A proline on a helical stretch of the target, a rhodanese domain-containing protein from Alphaproteobacteria, sits against a framework tryptophan of the nanobody studied here. The site around it mixes arginines with small polar and hydrophobic residues.

The target sequence is: MSNVSRRGFIGASMAGLALASSAKAGVITSDIDAGALRPSKTTPLGLYLSPTAAHKAMQQDPEILFVDVRDPIEITFVGHPEGLDRIVPLMVATHRVDPRSGQYRMAQNPNVVAEFEALLREKGKSKADPLFVTCRSGSRSAHAVRVLIQAGFTNVWNLTEGFEGDTNDQGARALNGWRNAGLPWGYQLAPGVAWQRPAG

The starting nanobody is: EVQLVESGGGLVQAGGSLRLSCAASGFSNSIYVITWYRQAPGKEREWVAAIDDLGITYYADSVKGRFTISRDNSKNTVYLQMNSLKPEDTAVYYCNVRILGMLVDVYDYWGQGTQVTVSS

In silico complex, binder last:
């Protein structure tokens, strides 16, 4: 018998009537202490998930949409979570280098909201249906979520640890994240997951 | 180039108010979050309020309802209005910008800090 009690379902409702229709979209419960988050990972709705909680929720409700906002090149070389519905990059790398940081600049995807809206239409979902957004370590996905909230999305969650997680003091991504949590991941894209770029 | 210069710190009695300013330039085309941090002697630096490039604001629980962050784009300045100040608000206050849009996830820039002292 599992000792993990589930609160957040309609509580201890009357068993007789509720059981006839108990197969409802699960209540998604955050396991993240919002007060511990850096502002770059926060969102106005305050909806946050660890990789483990997000994975569990999607196992219970496979209809939850799961989107990665990393650059496709990151997907190619680093891998991605199993179960993605789509890659919708927030930004993509360019050949230009920022002289202050010595790193390649990324260019924003101007169509990010439209591409999320197109995914909703394709899957028969609304802006009120659950949507999980991940990136490398939670900051890009937080920004994507903020932009989506301004566009009327009301049930959009940030995976605050992302796929690779945060860096430690030596700069290694060994602290948290989907892959470090041992959750299913790989390099190969399932049909329909690849970035759906707008026709030129 | 990115530049952050804080001002407006000083000595104030408990219950009083101060407004901090951060002159912030050099990142107008970037996705960013500007955050006020504070550090009291012997304590770790902690964030208190933030505003992003979309204008969305965030507050730590300890200051919610007392502090207000705002931005004046015409002056490239971010403000922290601090009301109902308490002795525990005494700290050096730093302006930080975290910029997204480089291949490494984020890059932080820090100002020099401004001292706020709240007497009881």
């Amino acid at each position: 018998m599992s000792n993990v009690s589930r609160r957040g379902f309609i509580g201890a409702s009357m068993a007789g009537l509720a059981l006839a229709s108990s197969a409802k979209a699960g209540v998604i419960t955050s396991d993240i202490d919002a007060g511990a988050l850096r502002p770059s990972k926060t969102t106005p709705l305050g909806l946050y998930l660890s990789p483990t909680a997000a994975h569990k929720a999607m196992q219970q409700d496979p209809e939850i949409l799961f989107v990665d906002v990393r650059d496709p090149i990151e997907i190619t070389f680093v891998g991605h979570p199993e179960g993605l519905d789509r890659i919708v990059p927030l930004m993509v790398a360019t050949h230009r280098v920022d002289p202050r940081s010595g790193q390649y600049r990324m260019a924003q995807n101007p169509n990010v909201v439209a591409e999320f809206e197109a995914l909703l239409r394709e899957k028969g979902k609304s802006k009120a249906d659950p949507l999980f957004v991940t990136c490398r370590s939670g900051s890009r996905s937080a920004h994507a979520v903020r932009v989506l909230i301004q566009a009327g999305f009301t049930n959009v969650w940030n995976l605050t640890e992302g796929f690779e997680g945060d860096t430690n003091d030596q700069g290694a991504r060994a602290l948290n994240g989907w892959r470090n949590a041992g959750l299913p991941w790989g390099y190969q894209l399932a049909p329909g997951v690849a970035w759906q770029r707008p026709a030129g | 180039e990115v530049q952050l210069v804080e001002s407006g710190g000083g000595l104030v009695q408990a219950g009083g108010s101060l407004r901090l300013s951060c002159a912030a330039s050099g990142f107008s085309n970037s996705i960013y979050v500007i955050t006020w941090y504070r550090q009291a002697p012997g304590k770790e630096r902690e964030w208190v309020a933030a505003i992003d490039d979309l204008g969305i604001t965030y507050y730590a629980d300890s200051v919610k309802g007392r502090f207000t962050i705002s931005r004046d784009n015409s002056k490239n300045t971010v403000y922290l209005q601090m009301n109902s100040l308490k002795p525990e608000d005494t700290a050096v206050y730093y302006c930080n910008v975290r910029i997204l849009g480089m291949l490494v996830d984020v890059y932080d820039y820090w100002g020099q800090g401004t001292q706020v002292t709240v007497s009881s």

All structures and binding effects here are computed, and none has been tested by experiment. Residues are numbered sequentially along each chain, with no antibody scheme. Every swap is made in the incumbent, the best binder so far.

At the outset, binder Trp47 and Ala50 meet that proline, target Pro39. CDR2 lies along the target helix bearing His143 and Arg146, while CDR3 pairs its backbone with target Tyr104 and Met106.

Once I56V is in the sequence, predicted affinity is far lower. In CDR2, Ile56 rests against target Pro44 and Arg146, and with valine the binder cannot be placed reliably. The shorter side chain may fail to span the two, though the drop is large for one carbon.

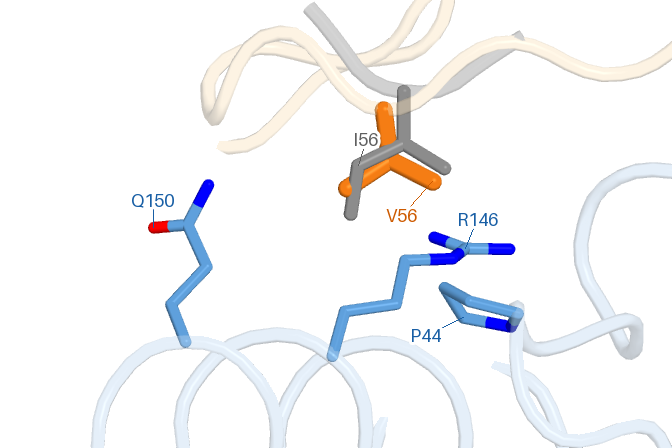
I56V is shown with the old side chain in gray, the new one in orange, and target Pro44, Arg146 and Gln150 in blue. These views use one predicted model apiece and draw its polar contacts as dashes; the text goes by what most predictions agree on, which may be fewer bonds.

With M102F, the binder is predicted to bind more readily, and this mutant becomes the incumbent. Met102 in CDR3 leans on target Asp98 and Ser101. Phenylalanine keeps both and adds target Gln103, probably because a broad ring covers more of this loop.

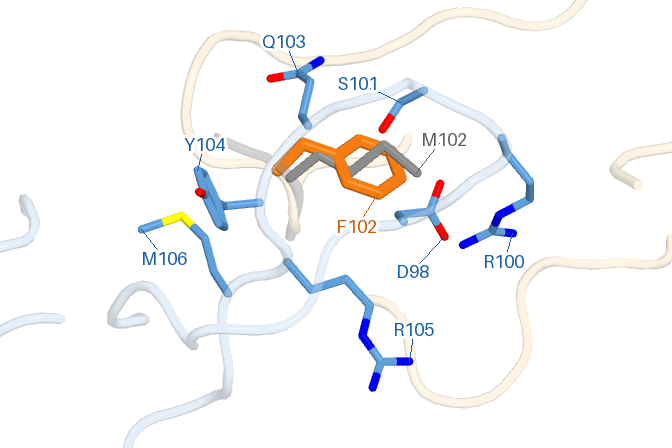
M102F is shown beside the target stretch that includes Asp98, Ser101 and Gln103.

I31Y seems to diminish predicted affinity sharply. In the incumbent, Ile31 of CDR1 nestles among target Leu90, Met91, Gln108 and His143, while the mutant has no dependable pose. This partly hydrophobic pocket may be too tight for tyrosine.

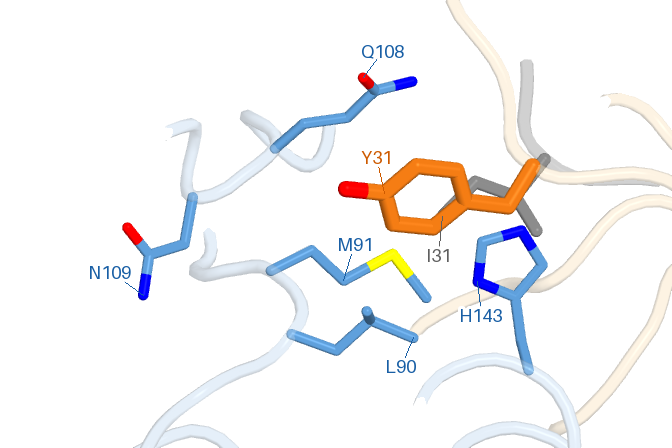
I31Y is shown with target Leu90, Met91, Gln108 and His143.

T35P is expected to render the binder much less potent than the incumbent. Thr35 of CDR1 only grazes target Pro39, so lost contact hardly explains why the mutant's placement becomes uncertain. Proline lacks a backbone amide hydrogen and may disturb the strand supporting the loop.

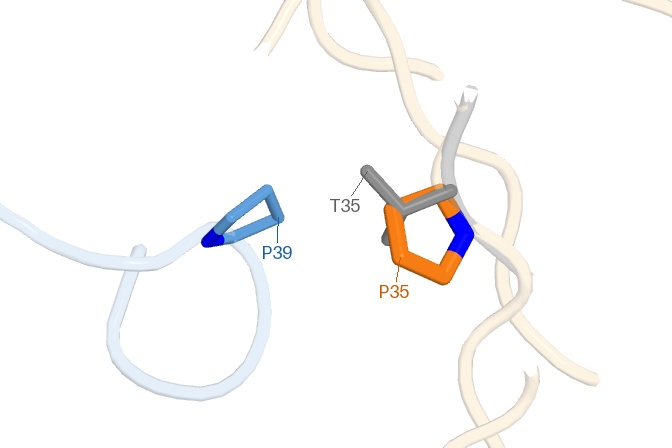
T35P is laid onto the earlier design's pose beside target Pro39.

In mutant Y58R, predicted binding is greatly enhanced, and the swap is carried forward. Tyr58 of CDR2 lies against target Thr42, Thr43 and Arg146, hydrogen bonding to the last. Arginine instead touches and hydrogen bonds to Thr42, and binder Ser30 gains a hydrogen bond to target Arg100. A flexible donor may suit this polar edge better than a rigid ring.

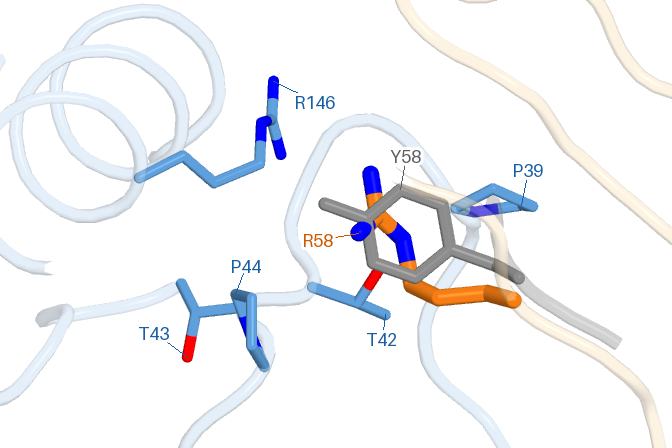
Y58R is shown with target Thr42, Thr43 and Arg146.

Once V33H is introduced, computed affinity falls steeply. Val33 of CDR1 fits against target Pro39 and Ser40, and no convincing complex emerges with histidine. The larger, more polar ring probably crowds this spot.

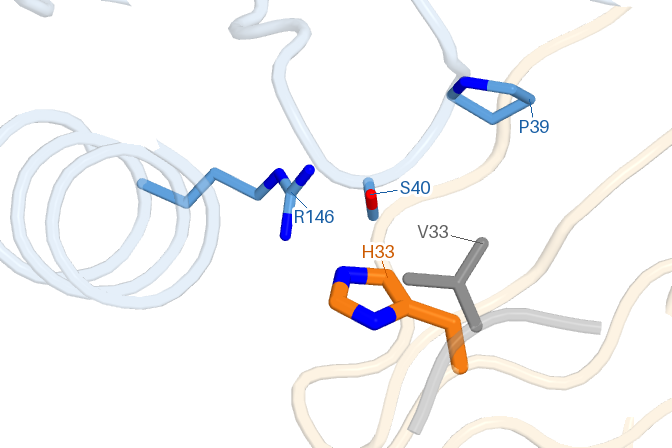
V33H is shown with target Pro39, Ser40 and Arg146.

Carrying A50E, the binder is predicted to bind far less readily. Ala50 of CDR2 presents just a methyl group to target Pro39, and the mutant finds no settled position. Glutamate would likely force both bulk and charge against the nonpolar ring.

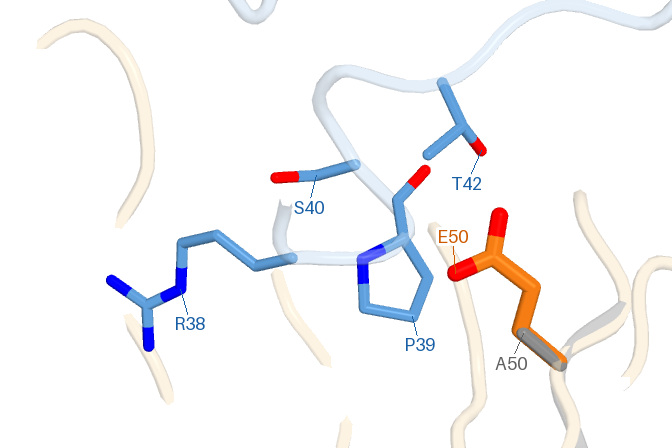
A50E is laid onto the earlier pose near target Arg38, Pro39 and Ser40.

G101P appears to cut modelled affinity severely. Gly101 of CDR3 shares a backbone hydrogen bond with target Met106, whereas proline only brushes that residue. Its ring restricts the backbone and removes a donor, either of which could upset the pairing.

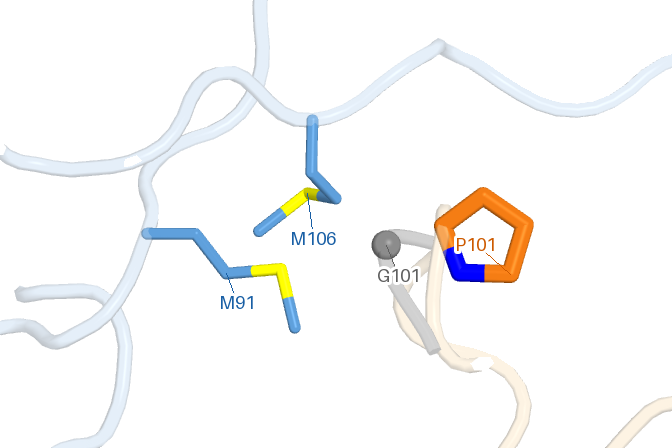
G101P is shown with target Met91 and Met106.

S30G is expected to leave the binder about as potent as the incumbent, which stays. Ser30 of CDR1 hydrogen bonds to target Arg100, while glycine merely skims target Gln108. That bond apparently contributes little.

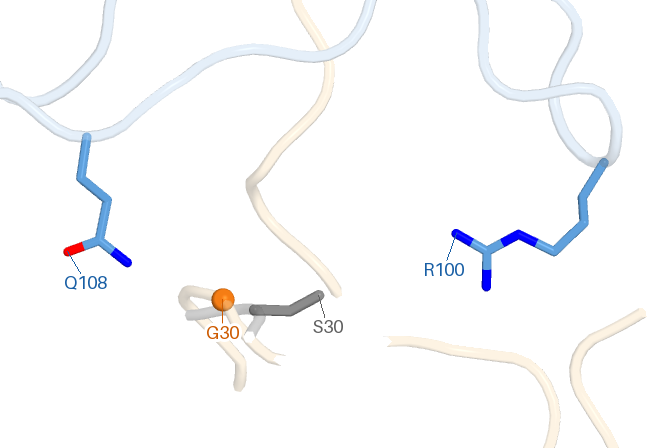
S30G is shown with target Arg100 and Gln108.

In mutant G26Y, predicted binding is roughly preserved, and the swap is not kept. The backbone of Gly26 in CDR1 hydrogen bonds to target Arg100. Tyrosine finds no lasting partner, and binder Ser30 also lets go of Arg100, again suggesting that these bonds are dispensable.

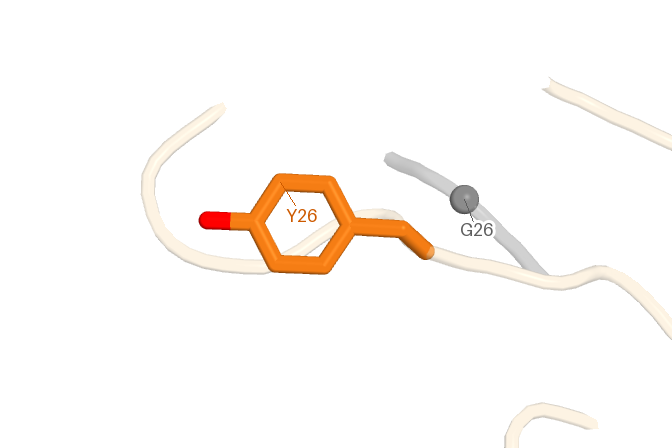
G26Y is shown with no target residue close enough to draw.

Once I31D/L54T/L103V/V104T is in the sequence, predicted affinity is far lower. In the incumbent, Ile31 fills its pocket and Leu54 of CDR2 covers target Arg146, Val147 and Gln150. In CDR3, Leu103 contacts target Met106 and Arg136, and Val104 contacts target Gln103. The mutant cannot be positioned with confidence. Stripping hydrophobic surface from several patches is a plausible cause, but no single swap can be blamed.

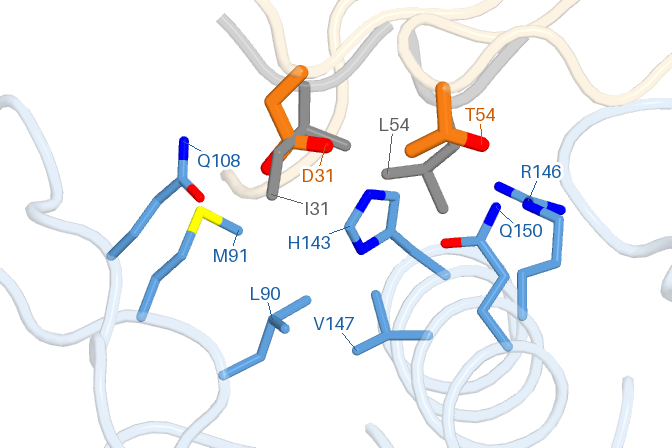
I31D/L54T is laid onto the earlier pose among target Leu90, Met91, His143, Arg146 and Val147.

With L100D, the binder is predicted to bind much as before, so the incumbent stands. Leu100 of CDR3 lies against target Ser139 and Arg140. Aspartate keeps only Arg140, without forming a salt bridge. Binder Arg98 also loses target Ser40, and binder Ser30 loses target Arg100. General attraction to this basic surface may offset those losses.

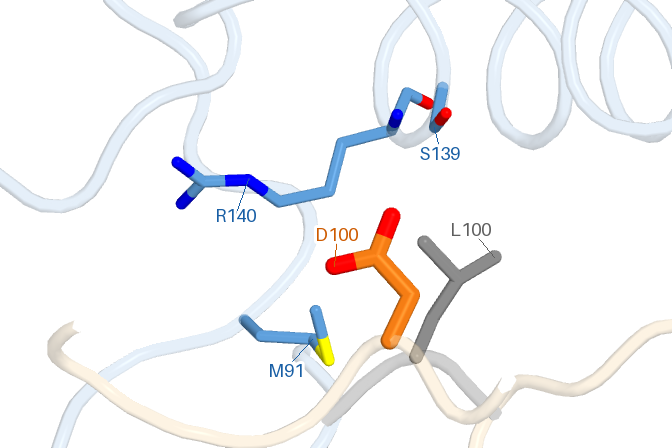
L100D is shown with target Met91, Ser139 and Arg140.

G101A seems to leave computed affinity intact and is not adopted. Alanine retains the backbone bond to target Met106, although hydrogen bonds to target Arg100 and Gln103 disappear elsewhere. There appears to be room for a methyl group, so the trouble with proline probably lies in its backbone.

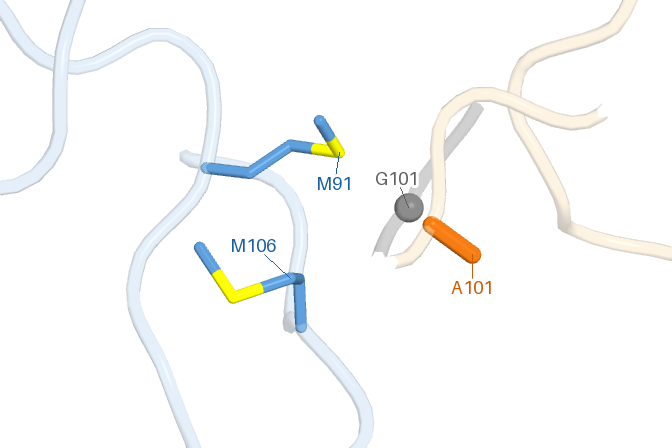
G101A is shown with target Met91 and Met106.

L103I is predicted to make the binder about equally potent, and leucine stays. Both residues hydrogen bond through their backbone to target Arg136, but isoleucine trades contact with target Met106 for packing and backbone pairing with Tyr104. Among other shifts, binder Asp105 gains a salt bridge to target Arg140, while binder Tyr107 loses target Gln103. The gains and losses seem to cancel.

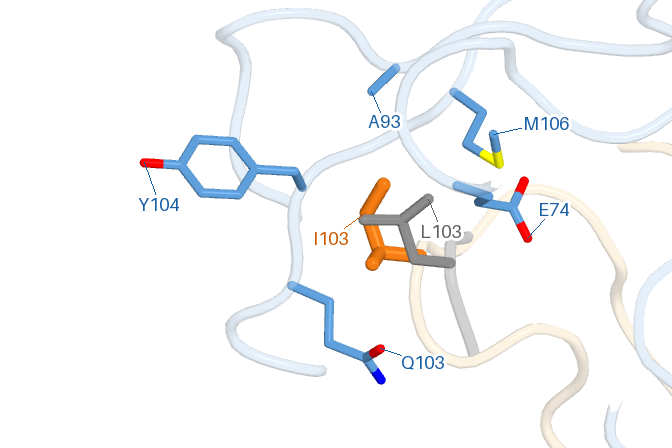
L103I is shown with target Gln103, Tyr104 and Met106.

In mutant D108G, predicted binding is greatly diminished. Asp108 of CDR3 forms a salt bridge with target Arg38, and with glycine no trustworthy pose remains. The charge pair probably anchors the loop, though glycine could also loosen its base.

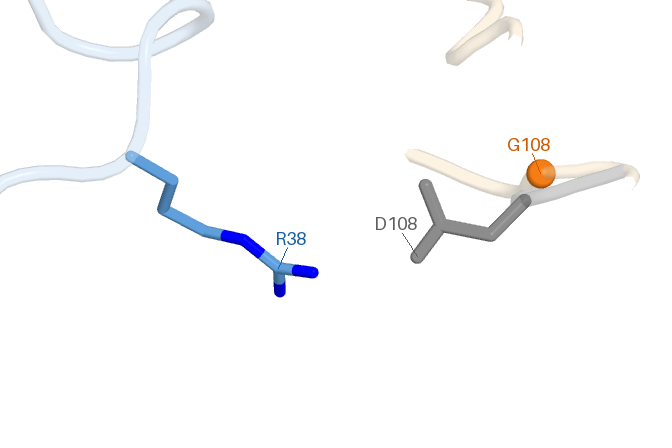
D108G is laid onto the earlier pose beside target Arg38.

Once Y107F is in place, predicted affinity is higher, giving a new incumbent. Tyr107 of CDR3 touches target Ser101 and Gln103 and hydrogen bonds to the latter, while phenylalanine keeps only Ser101. The backbone bond from binder Val104 moves from target Gln103 to Arg173, binder Asp105 meets target Arg136, and binder Val2 replaces Gly26 and Ser30 in bonding to target Arg100. Removing the hydroxyl may let the loop settle differently, since the local contacts alone do not explain the gain.

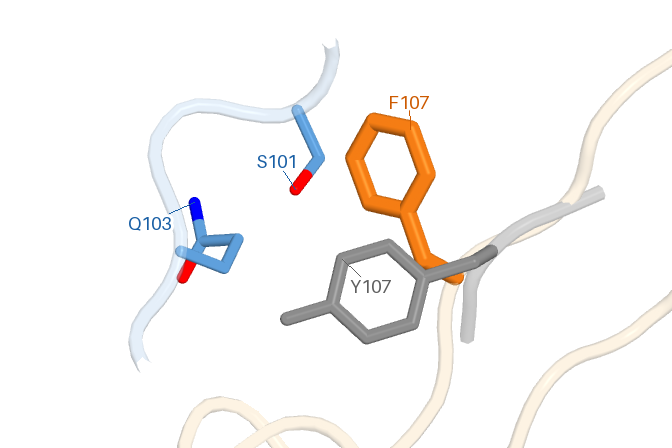
Y107F is shown with target Ser101 and Gln103.

Bearing I31L/R98E/L103D/V106P, the binder is predicted to bind more readily, and all four swaps are kept. Binder Leu31 meets the same pocket residues as isoleucine. In CDR3, Arg98 holds its positive charge close to target Arg38, whereas Glu98 forms a salt bridge with it and hydrogen bonds to target Ser139 as well as Ser40.

Binder position 103 leaves target Ala93, Tyr104 and Met106. As aspartate, it forms a salt bridge with target Arg140, touches Arg136, and hydrogen bonds to Ser137 and, through its backbone, Arg173. Binder Val106 scarcely reaches target Ser139, and proline there has no steady partner. Elsewhere, binder Asp53 gains a hydrogen bond to target His143, and binder Gly101 gives up its pairing with target Met106. Better charge matching is a likely reason for the gain, but no swap is tested alone.

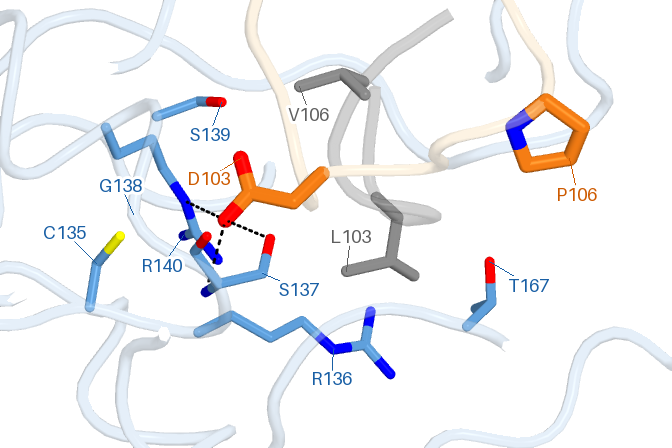
L103D/V106P is shown with the old binder laid onto the new pose, near target Arg136, Ser137, Ser139 and Arg140.

L31N/T35L/I56Q/D103E seems to diminish predicted affinity greatly and is discarded. Binder Asn31 hydrogen bonds to target His143 but loses Leu90, Met91 and Gln108. Binder Leu35 touches target Pro39, as threonine does. Binder Gln56 keeps target Pro44 but exchanges packing against Arg146 and Gln150 for a bond to the Arg146 backbone. Binder Glu103 loses the whole aspartate network and only grazes target Gln103. Lost hydrophobic packing and a displaced acid could both contribute, and their shares cannot be separated.

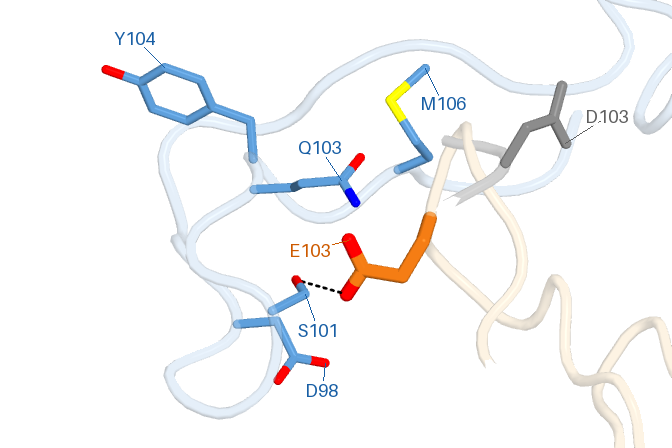
D103E is shown with the old binder laid onto the new pose, near target Gln103, Tyr104 and Met106.

The best design overall carries I31L/Y58R/R98E/M102F/L103D/V106P/Y107F. It is predicted to bind far better than the starting nanobody, and its interface is modelled with confidence.

Its sequence is: EVQLVESGGGLVQAGGSLRLSCAASGFSNSLYVITWYRQAPGKEREWVAAIDDLGITRYADSVKGRFTISRDNSKNTVYLQMNSLKPEDTAVYYCNVEILGFDVDPFDYWGQGTQVTVSS

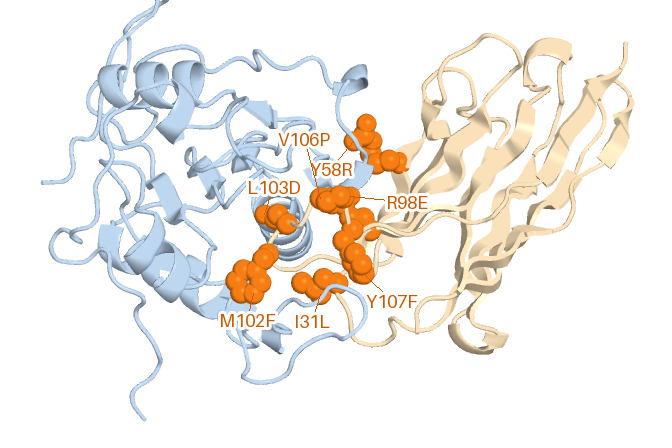
The final complex is shown with the target in pale blue, the binder in pale orange, and side chains that differ from the start as orange spheres.

Against this target, the predictions favor acidic CDR3 residues placed to meet arginines: binder Glu98 and Asp108 at target Arg38, and binder Asp103 at target Arg140. Of these, only Asp108 is supported by a single swap. They also favor arginine at binder position 58, bonding to target Thr42, and phenylalanines at 102 and 107. In the final pose, Phe102 has moved onto target Glu74, Ala93 and Met106, while Phe107 rests on target Ser101.

Aliphatic side chains appear to carry much of the remaining interface: leucine or isoleucine at binder position 31 against target Leu90 and Met91, and binder Leu54 and Ile56 around target Arg146, which also pairs with binder Asp52. Around target Pro39, the predictions favor keeping binder Val33, Thr35 and Ala50 compact beside Trp47. They disfavor bulk or charge at binder positions 33 and 50, tyrosine at 31, a shorter side chain at 56, proline at 35 or 101, and probably polar replacements in the aliphatic patches. Hydrogen bonds from CDR1 to target Arg100 can come and go with little predicted effect.